Designing a minibinder against a mycobacterial Clp R domain

The target is a Clp R domain-containing protein from Mycobacterium, possibly a single domain of it: MPVFETFDMAARAVVTQAHQEARNHGSDHIGTEHLLLGVLSDSSVAATLRSFAVTFDEKIRSRVEDSIGPAGEPQPGYLPFSRRAKLALKRTRMMSESGGLGSVRSTHVLAALMSDGQSAAAQTVLSLGVEPAVLRERALENSAGRQP

The starting binder is a helical protein of 93 residues: NAIDELLDKLKELVDNKDVTLETVKEVLSSVDLTGVLSKTDSEFYKLAVPFAFDEALSKGGYGDGNIKDEDEAQEFLEEAYDAFSEAFNKAQQ

The predicted pose of the binder on its target:
């Protein structure tokens, strides 16, 4: 079964947004930093991030764009996922199953990104003064059925 | 329709052992799924198809400097194709 088959509608939208973010920033791949930008558009993730600071999503985008540059003209076509991004996406299924869920939610994508401390996504969060493990735990709590 | 055309072209790649990132991208760009799928679903499948085939090739040792096993990769590619054929057929019902 393909990894994405268990993604709910919100999680699918996060992945398509990440692809658009990578194209908008002229990347030749979809990295964990682009997946992190993709989750920012999700309302459940937004609520999770706001529990740390009202402007946390804006700070995340700013920090990522400091590293990869501002958005520009989108590149056409398919972009492959980086190795770390593939591992993060595969991790989401184990997380949803461990929580007793039949589908991957958007907050599982966030939690999976925070599980690899060497990823650009986790390093971005760390650089803003939040421990990735703490954000991971908060995202998993919100995946367990609490809605904003 | 465009989904049947996509499946036929993907099957041809798998059967001829021609699956690469570039050949899959060419096939995906050669069909217009927006006439039979929503924009969101069209964008989603443009990501899901290459991801599944890349994963199948990786299981056969491609792309990591591992010893390549063409027969094993072929089995995984056929499994990925079958999963998409099933998913697309359900989406049309």
């Amino acid at each position: 079964m393909p990894v994405f088959e268990t993604f709910d509608m919100a999680a699918r939208a996060v992945v398509t947004q990440a692809h658009q973010e990578a194209r908008n920033h002229g990347s030749d791949h979809i990295g964990t930093e682009h997946l992190l930008l993709g989750v920012l558009s999700d309302s459940s993730v937004a609520a999770t991030l706001r529990s740390f600071a009202v402007t946390f999503d804006e700070k995340i985008r700013s920090r990522v764009e400091d590293s990869i540059g501002p958005a520009g003209e989108p590149q056409p076509g398919y972009l492959p996922f980086s190795r770390r991004a593939k591992l993060a996406l595969k991790r989401t299924r184990m997380m949803s199953e461990s929580g007793g869920l039949g589908s991957v939610r958007s907050t599982h994508v966030l939690a999976a990104l925070m599980s690899d401390g060497q990823s650009a996504a986790a390093q971005t969060v760390l650089s803003l003064g939040v421990e990735p493990a703490v954000l991971r735990e908060r995202a998993l709590e919100n995946s367990a059925g609490r809605q904003p | 329709n465009a989904i049947d055309e996509l499946l036929d072209k993907l099957k041809e790649l798998v059967d001829n052992k021609d699956v690469t990132l570039e050949t899959v991208k060419e096939v995906l760009s050669s069909v217009d799924l927006t006439g039979v799928l929503s924009k969101t679903d069209s964008e989603f499948y443009k990501l899901a198809v290459p991801f599944a085939f890349d994963e199948a090739l990786s299981k056969g040792g491609y792309g990591d400097g591992n010893i390549k096993d063409e027969d094993e990769a072929q089995e995984f590619l056929e499994e990925a194709y079958d999963a998409f054929s099933e998913a697309f057929n359900k989406a049309q019902q």

The site on the target combines helical residues, including Arg12, Thr16 and Lys86, with loop residues, including Phe4, Tyr78 and Phe81. All structures and binding effects here are computed, and none has been tested experimentally. Each variant edits the running best, which is initially the starting binder.

Problem: What verdict would you give p.Phe44Gln with p.Glu55Ser?

Solution: Unfavourable; predicted binding drops sharply. On binder helix 3, Phe44 rests against target Phe4, Arg12 and Thr16, while Glu55 forms a salt bridge with target Lys90. The variant cannot be placed reliably on the target. Losing the ring, the charge or both could be responsible.

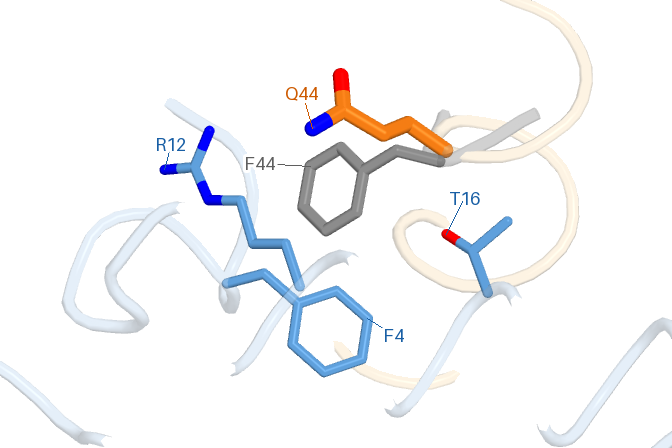
The p.Phe44Gln edit beside target Phe4, Arg12 and Thr16, with the old side chain gray, the new one orange and target residues blue. Each close-up shows one of several predicted models, with close polar atoms joined by dashes; some don't hold up in repeat predictions, and the text doesn't count them.

Problem: A variant with p.Phe51Leu and p.Glu55Gln is predicted to bind about as well as the running best. True or false?

Solution: False; it is predicted to bind worse. Binder Phe51 nestles among target Val3, Phe4, Phe81, Lys86 and Leu89, and the smaller leucine misses Val3 and Leu89. Neutral Gln55 gives up the bridge to target Lys90 and only grazes Val3. Either loss may contribute.

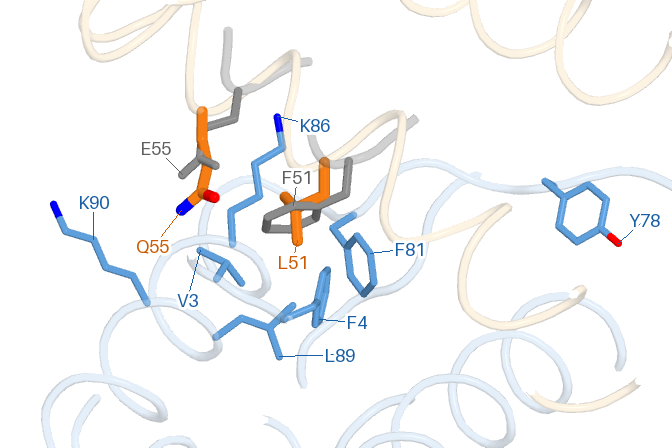
The p.Phe51Leu and p.Glu55Gln edits near target Val3, Phe4, Phe81 and Lys90.

Problem: Would ordering p.Lys25Gln with p.Lys59Gly give me a better binder?

Solution: No, an equivalent one is expected, so neither edit is kept. Glutamine at position 25, on binder helix 2, leans on target Tyr78 as lysine does. Binder position 59, on helix 3, makes no lasting contact either way.

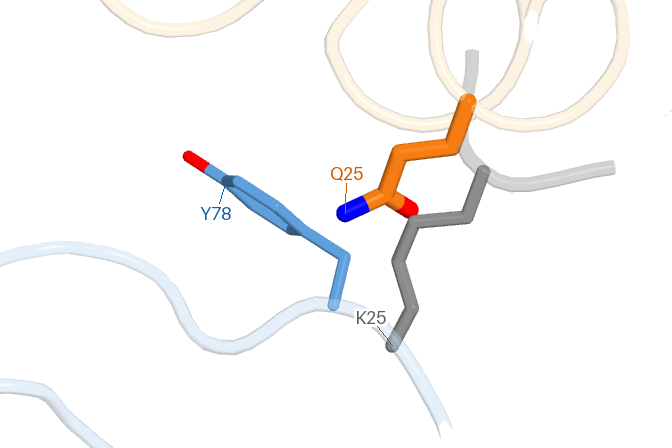
The p.Lys25Gln edit beside target Tyr78.

Problem: Suppose I introduce p.Ala83Met. What happens to binding?

Solution: Modelled binding stays about level, and the running best stands. This position on binder helix 4 trades target Pro2 for Met1, apparently an even exchange at the tip of the target chain.

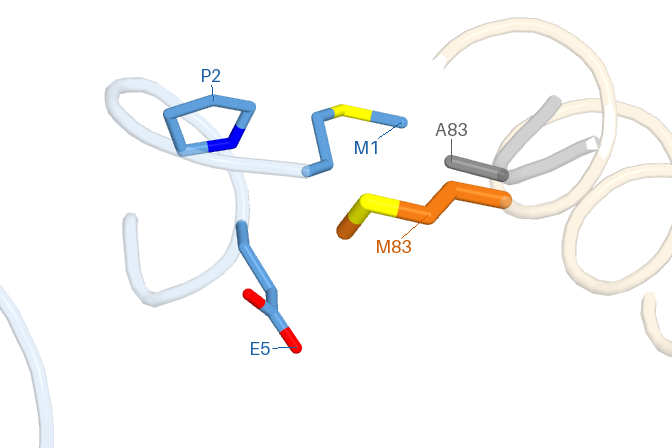
The p.Ala83Met edit near target Met1, Pro2 and Glu5.

Problem: Does p.Leu21Ile with p.Phe51Val compromise binding?

Solution: Yes, predicted binding suffers. Short, branched Val51 reaches only target Phe4 and Phe81, and Ile21 on binder helix 2 loses leucine's faint touch on target Tyr78 and Pro80. Binder Thr40 meets target Ala13 and binder Tyr45 hydrogen-bonds to target Arg12, but these gains evidently fall short. Reduced packing at position 51 is a plausible cause, though it is not isolated.

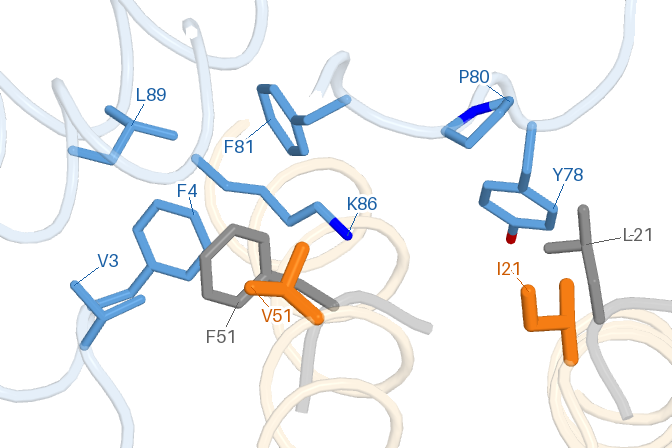
The p.Phe51Val and p.Leu21Ile edits near target Phe4, Tyr78, Pro80 and Phe81.

Problem: How would you judge p.Phe51Asp for binding the target?

Solution: Unfavourable; computed binding falls steeply, and no dependable bound arrangement emerges. Aspartate would put a small, charged group where the ring meets target Val3, Phe4, Phe81 and Leu89. That probably sacrifices hydrophobic packing and adds the cost of stripping water from a charge.

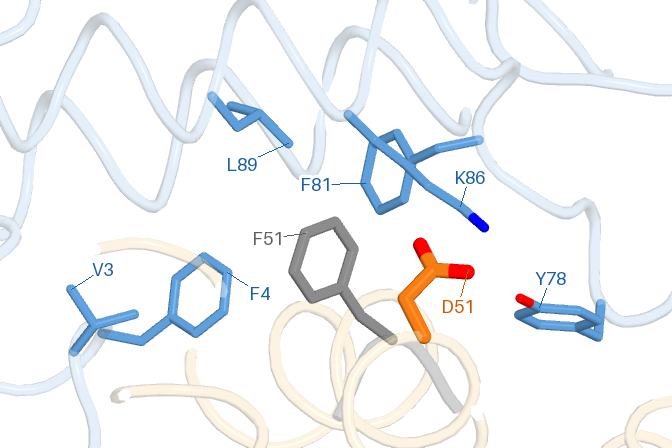
The p.Phe51Asp edit among target Val3, Phe4, Phe81 and Leu89.

Problem: The p.Glu86Asp variant and the running best have about equal predicted binding. True or false?

Solution: True, the predictions are similar, and glutamate stays. Neither acid at this spot on binder helix 4 holds a contact with the target. Binder Leu21 settles against target Pro80, with no evident benefit.

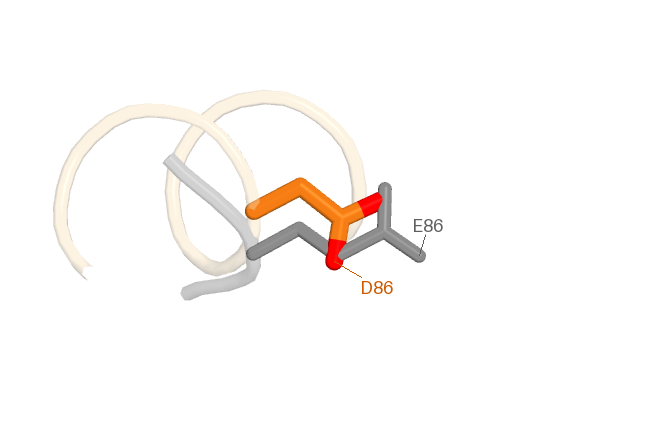
The p.Glu86Asp edit, with no target residue near enough to draw.

Problem: Would p.Pro50Tyr give me a better binder than I have now?

Solution: Yes, a better binder is predicted, and it becomes the running best. Proline on binder helix 3 touches only target Tyr78, whereas tyrosine spans Tyr78, Leu79 and Pro80. The binder shifts, bringing its Leu28 onto target Tyr78, its Thr40 onto Ala13 and its Asp41 into a salt bridge with Arg12. Its Glu55 and Ala83 stop packing against target Lys90 and Pro2, respectively. The gain may reflect the new contacts or the removal of proline, which lacks the backbone hydrogen a helix normally uses.

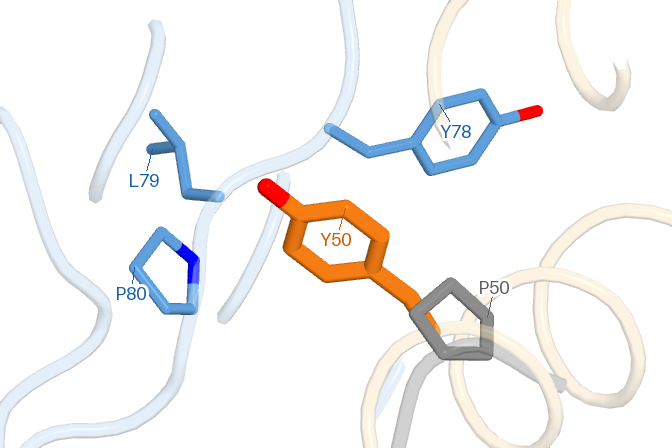
The p.Pro50Tyr edit beside target Tyr78, Leu79 and Pro80.

Problem: What happens to binding if I introduce p.Phe44Tyr and p.Asp54Val?

Solution: Predicted binding decreases greatly, leaving the binder's placement uncertain. In the running best, Phe44 sits among target Phe4, Phe7, Arg12 and Val15, where an added hydroxyl may fit poorly. Valine also removes the salt bridge from binder Asp54 to target Lys86, so the blame cannot be assigned.

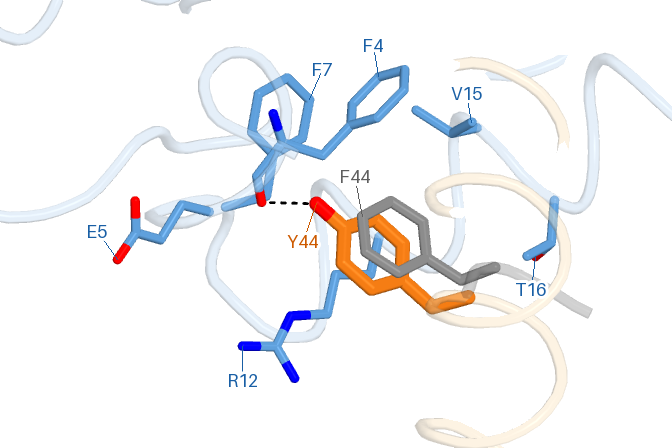
The p.Phe44Tyr edit among target Phe4, Phe7, Arg12 and Val15.

Problem: Can you tell me if p.Phe84Met with p.Ala87Leu compromises binding?

Solution: It doesn't; modelled binding strengthens, and both edits join the running best. The old residues on binder helix 4 have no persistent target contact, while Met84 brushes target Pro2 and Leu87 brushes Glu5. Target Thr16 gains backbone hydrogen bonds with binder Thr40 and Phe44, and packs against Thr40 instead of Leu47. Such light direct contacts suggest that the pair helps by adjusting how the binder sits.

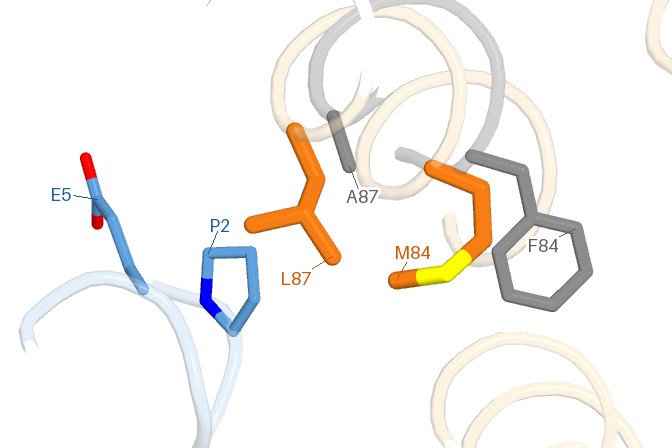
The p.Phe84Met and p.Ala87Leu edits near target Pro2 and Glu5.

Problem: What is your verdict on p.Leu28Phe?

Solution: Unfavourable; expected binding goes far down. Leucine on binder helix 2 lies against target Tyr78, but phenylalanine finds no stable partner. Binder Thr40 also loses target Ala13 and Thr16, although binder Tyr45 gains a hydrogen bond to target Arg12 and binder Leu47 meets target Val15 and Thr16. The bulkier ring seems to disturb the wider fit.

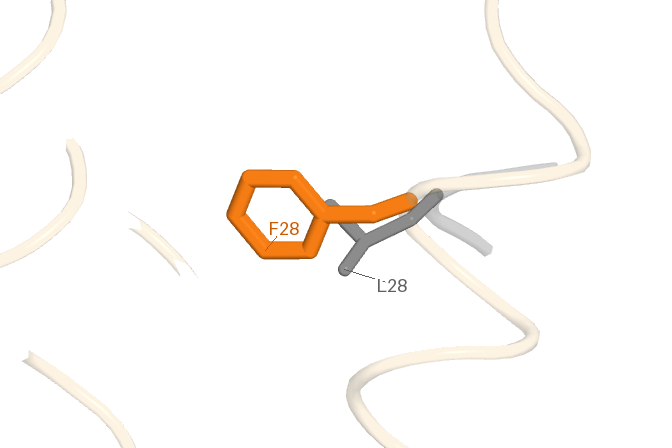
The p.Leu28Phe edit, with the old binder laid onto the new pose and no target residue near enough to draw.

Problem: The p.Ser58Glu variant roughly matches the running best in modelled binding. True or false?

Solution: True, the two are predicted to bind about equally, and serine stays. Serine on binder helix 3 has no regular target contact, while glutamate forms salt bridges with target Arg83 and Lys86. Such pairs may add little when water competes for the charges.

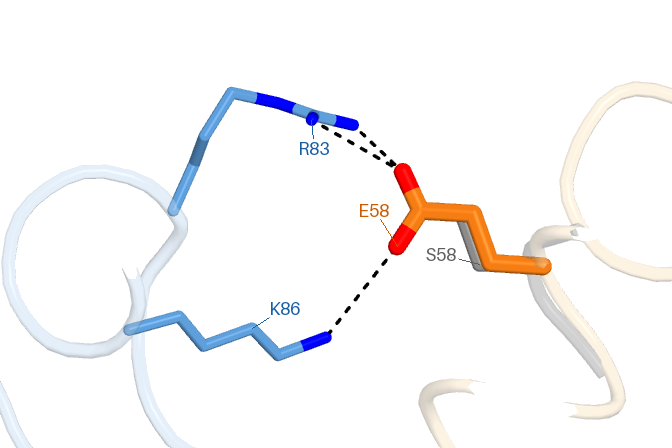
The p.Ser58Glu edit beside target Arg83 and Lys86.

Problem: Would I get a better binder by ordering p.Phe44Glu?

Solution: No, a much worse one is predicted, with no trustworthy model of the complex. Binder Phe44 fits against target Phe4, Phe7, Arg12 and Val15 and makes a backbone hydrogen bond to Thr16. Despite the nearby arginine, this largely nonpolar patch appears to suit a ring far better than an acid.

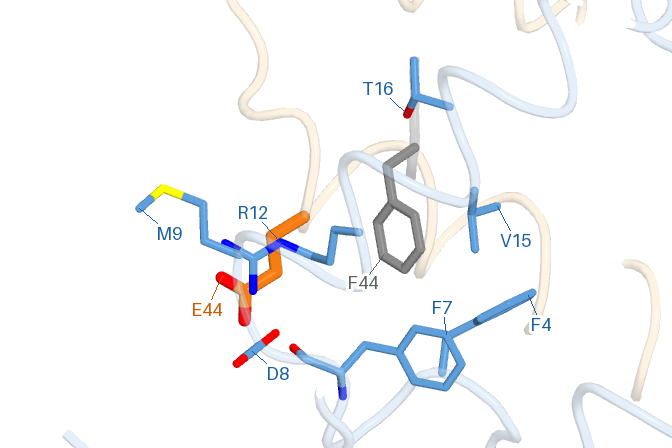
The p.Phe44Glu variant laid onto the earlier design's pose, near target Phe4, Phe7, Arg12 and Val15.

Problem: Suppose I combine p.Lys25Leu with p.Phe44Glu. What happens to binding?

Solution: Computed binding decreases heavily, and the binder finds no convincing position. Leucine could in principle replace lysine against target Tyr78, but it does not rescue the loss of binder Phe44.

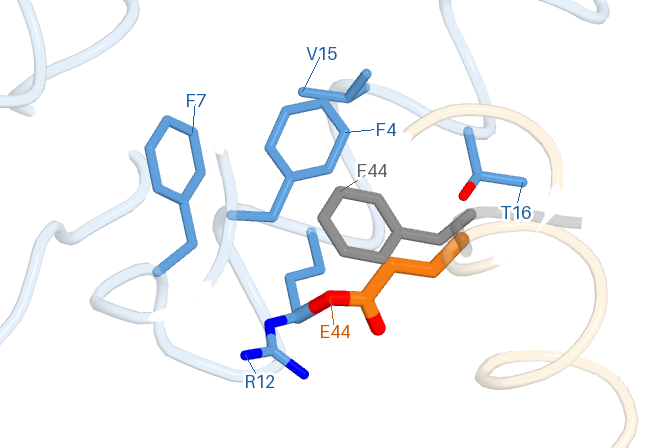
The p.Phe44Glu edit among target Phe4, Phe7, Val15 and Thr16.

Problem: Is binding compromised by p.Phe44Gly with p.Asp54Glu?

Solution: Yes, severely in the prediction, which leaves the bound geometry unresolved. Glutamate keeps the charge that binder Asp54 offers target Lys86, whereas glycine removes the ring and tends to loosen helices. Glycine is the likelier cause, though it is not tested alone.

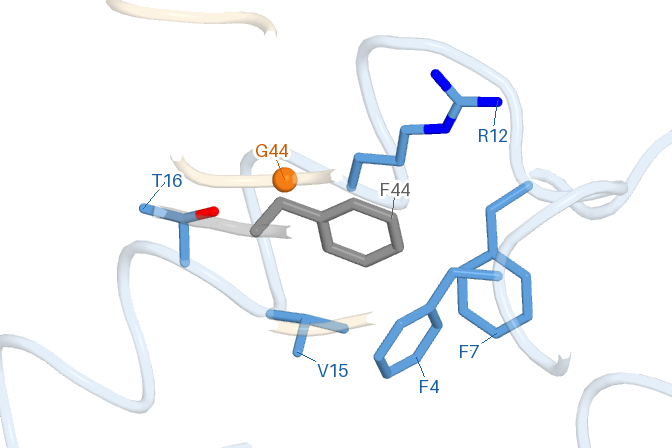
The p.Phe44Gly edit near target Phe4, Phe7, Arg12 and Val15.

Problem: What verdict would you give p.Lys25Val with p.Tyr50Val?

Solution: Favourable; predicted binding goes up, and both edits are kept. Binder Val25 still meets target Tyr78, while Val50 retains only target Pro80. Elsewhere, binder Asp41, Leu47 and Phe51 gain packing against target Arg12, Phe81 and Leu89, respectively. Compact side chains beside the loop may let helix 3 settle more snugly, but neither edit can claim the credit alone.

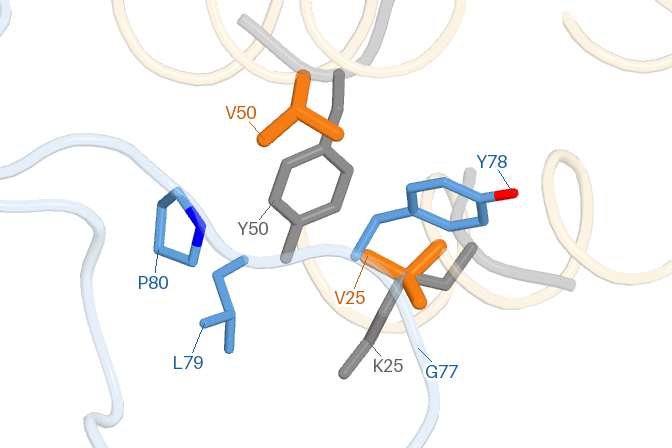
The p.Tyr50Val and p.Lys25Val edits beside target Tyr78, Leu79 and Pro80.

The overall best carries p.Lys25Val, p.Pro50Val, p.Phe84Met and p.Ala87Leu. It has a confidently modelled interface and is predicted to bind far better than the start.

Its sequence is: NAIDELLDKLKELVDNKDVTLETVVEVLSSVDLTGVLSKTDSEFYKLAVVFAFDEALSKGGYGDGNIKDEDEAQEFLEEAYDAMSELFNKAQQ

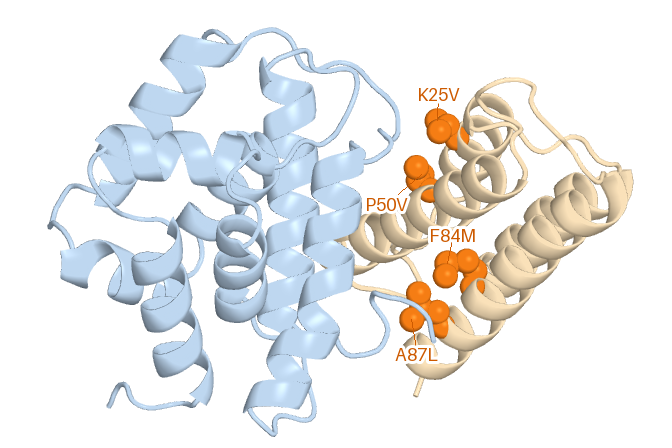
The final complex, with the target pale blue, the binder pale orange and side chains that differ from the start as orange spheres.

The predictions favour an interface carried by binder helix 3, with Phe44 and Phe51 covering the nonpolar surface around target Phe4 and binder Leu47 packed between them. Along the target loop from Tyr78 to Pro80, they favour modest hydrophobic side chains on the binder: Leu28, and valines together at 25 and 50. Binder Met84 and Leu87 help as a pair. Binder Asp41, Asp54 and Glu55 complement target Arg12, Lys86 and Lys90, although their separate worth is untested and a further acid at 58 brings no clear gain. The predictions argue against acids at binder positions 44 and 51, phenylalanine at 28 and proline at 50, and every variant that replaces Phe44 or Phe51 fares worse.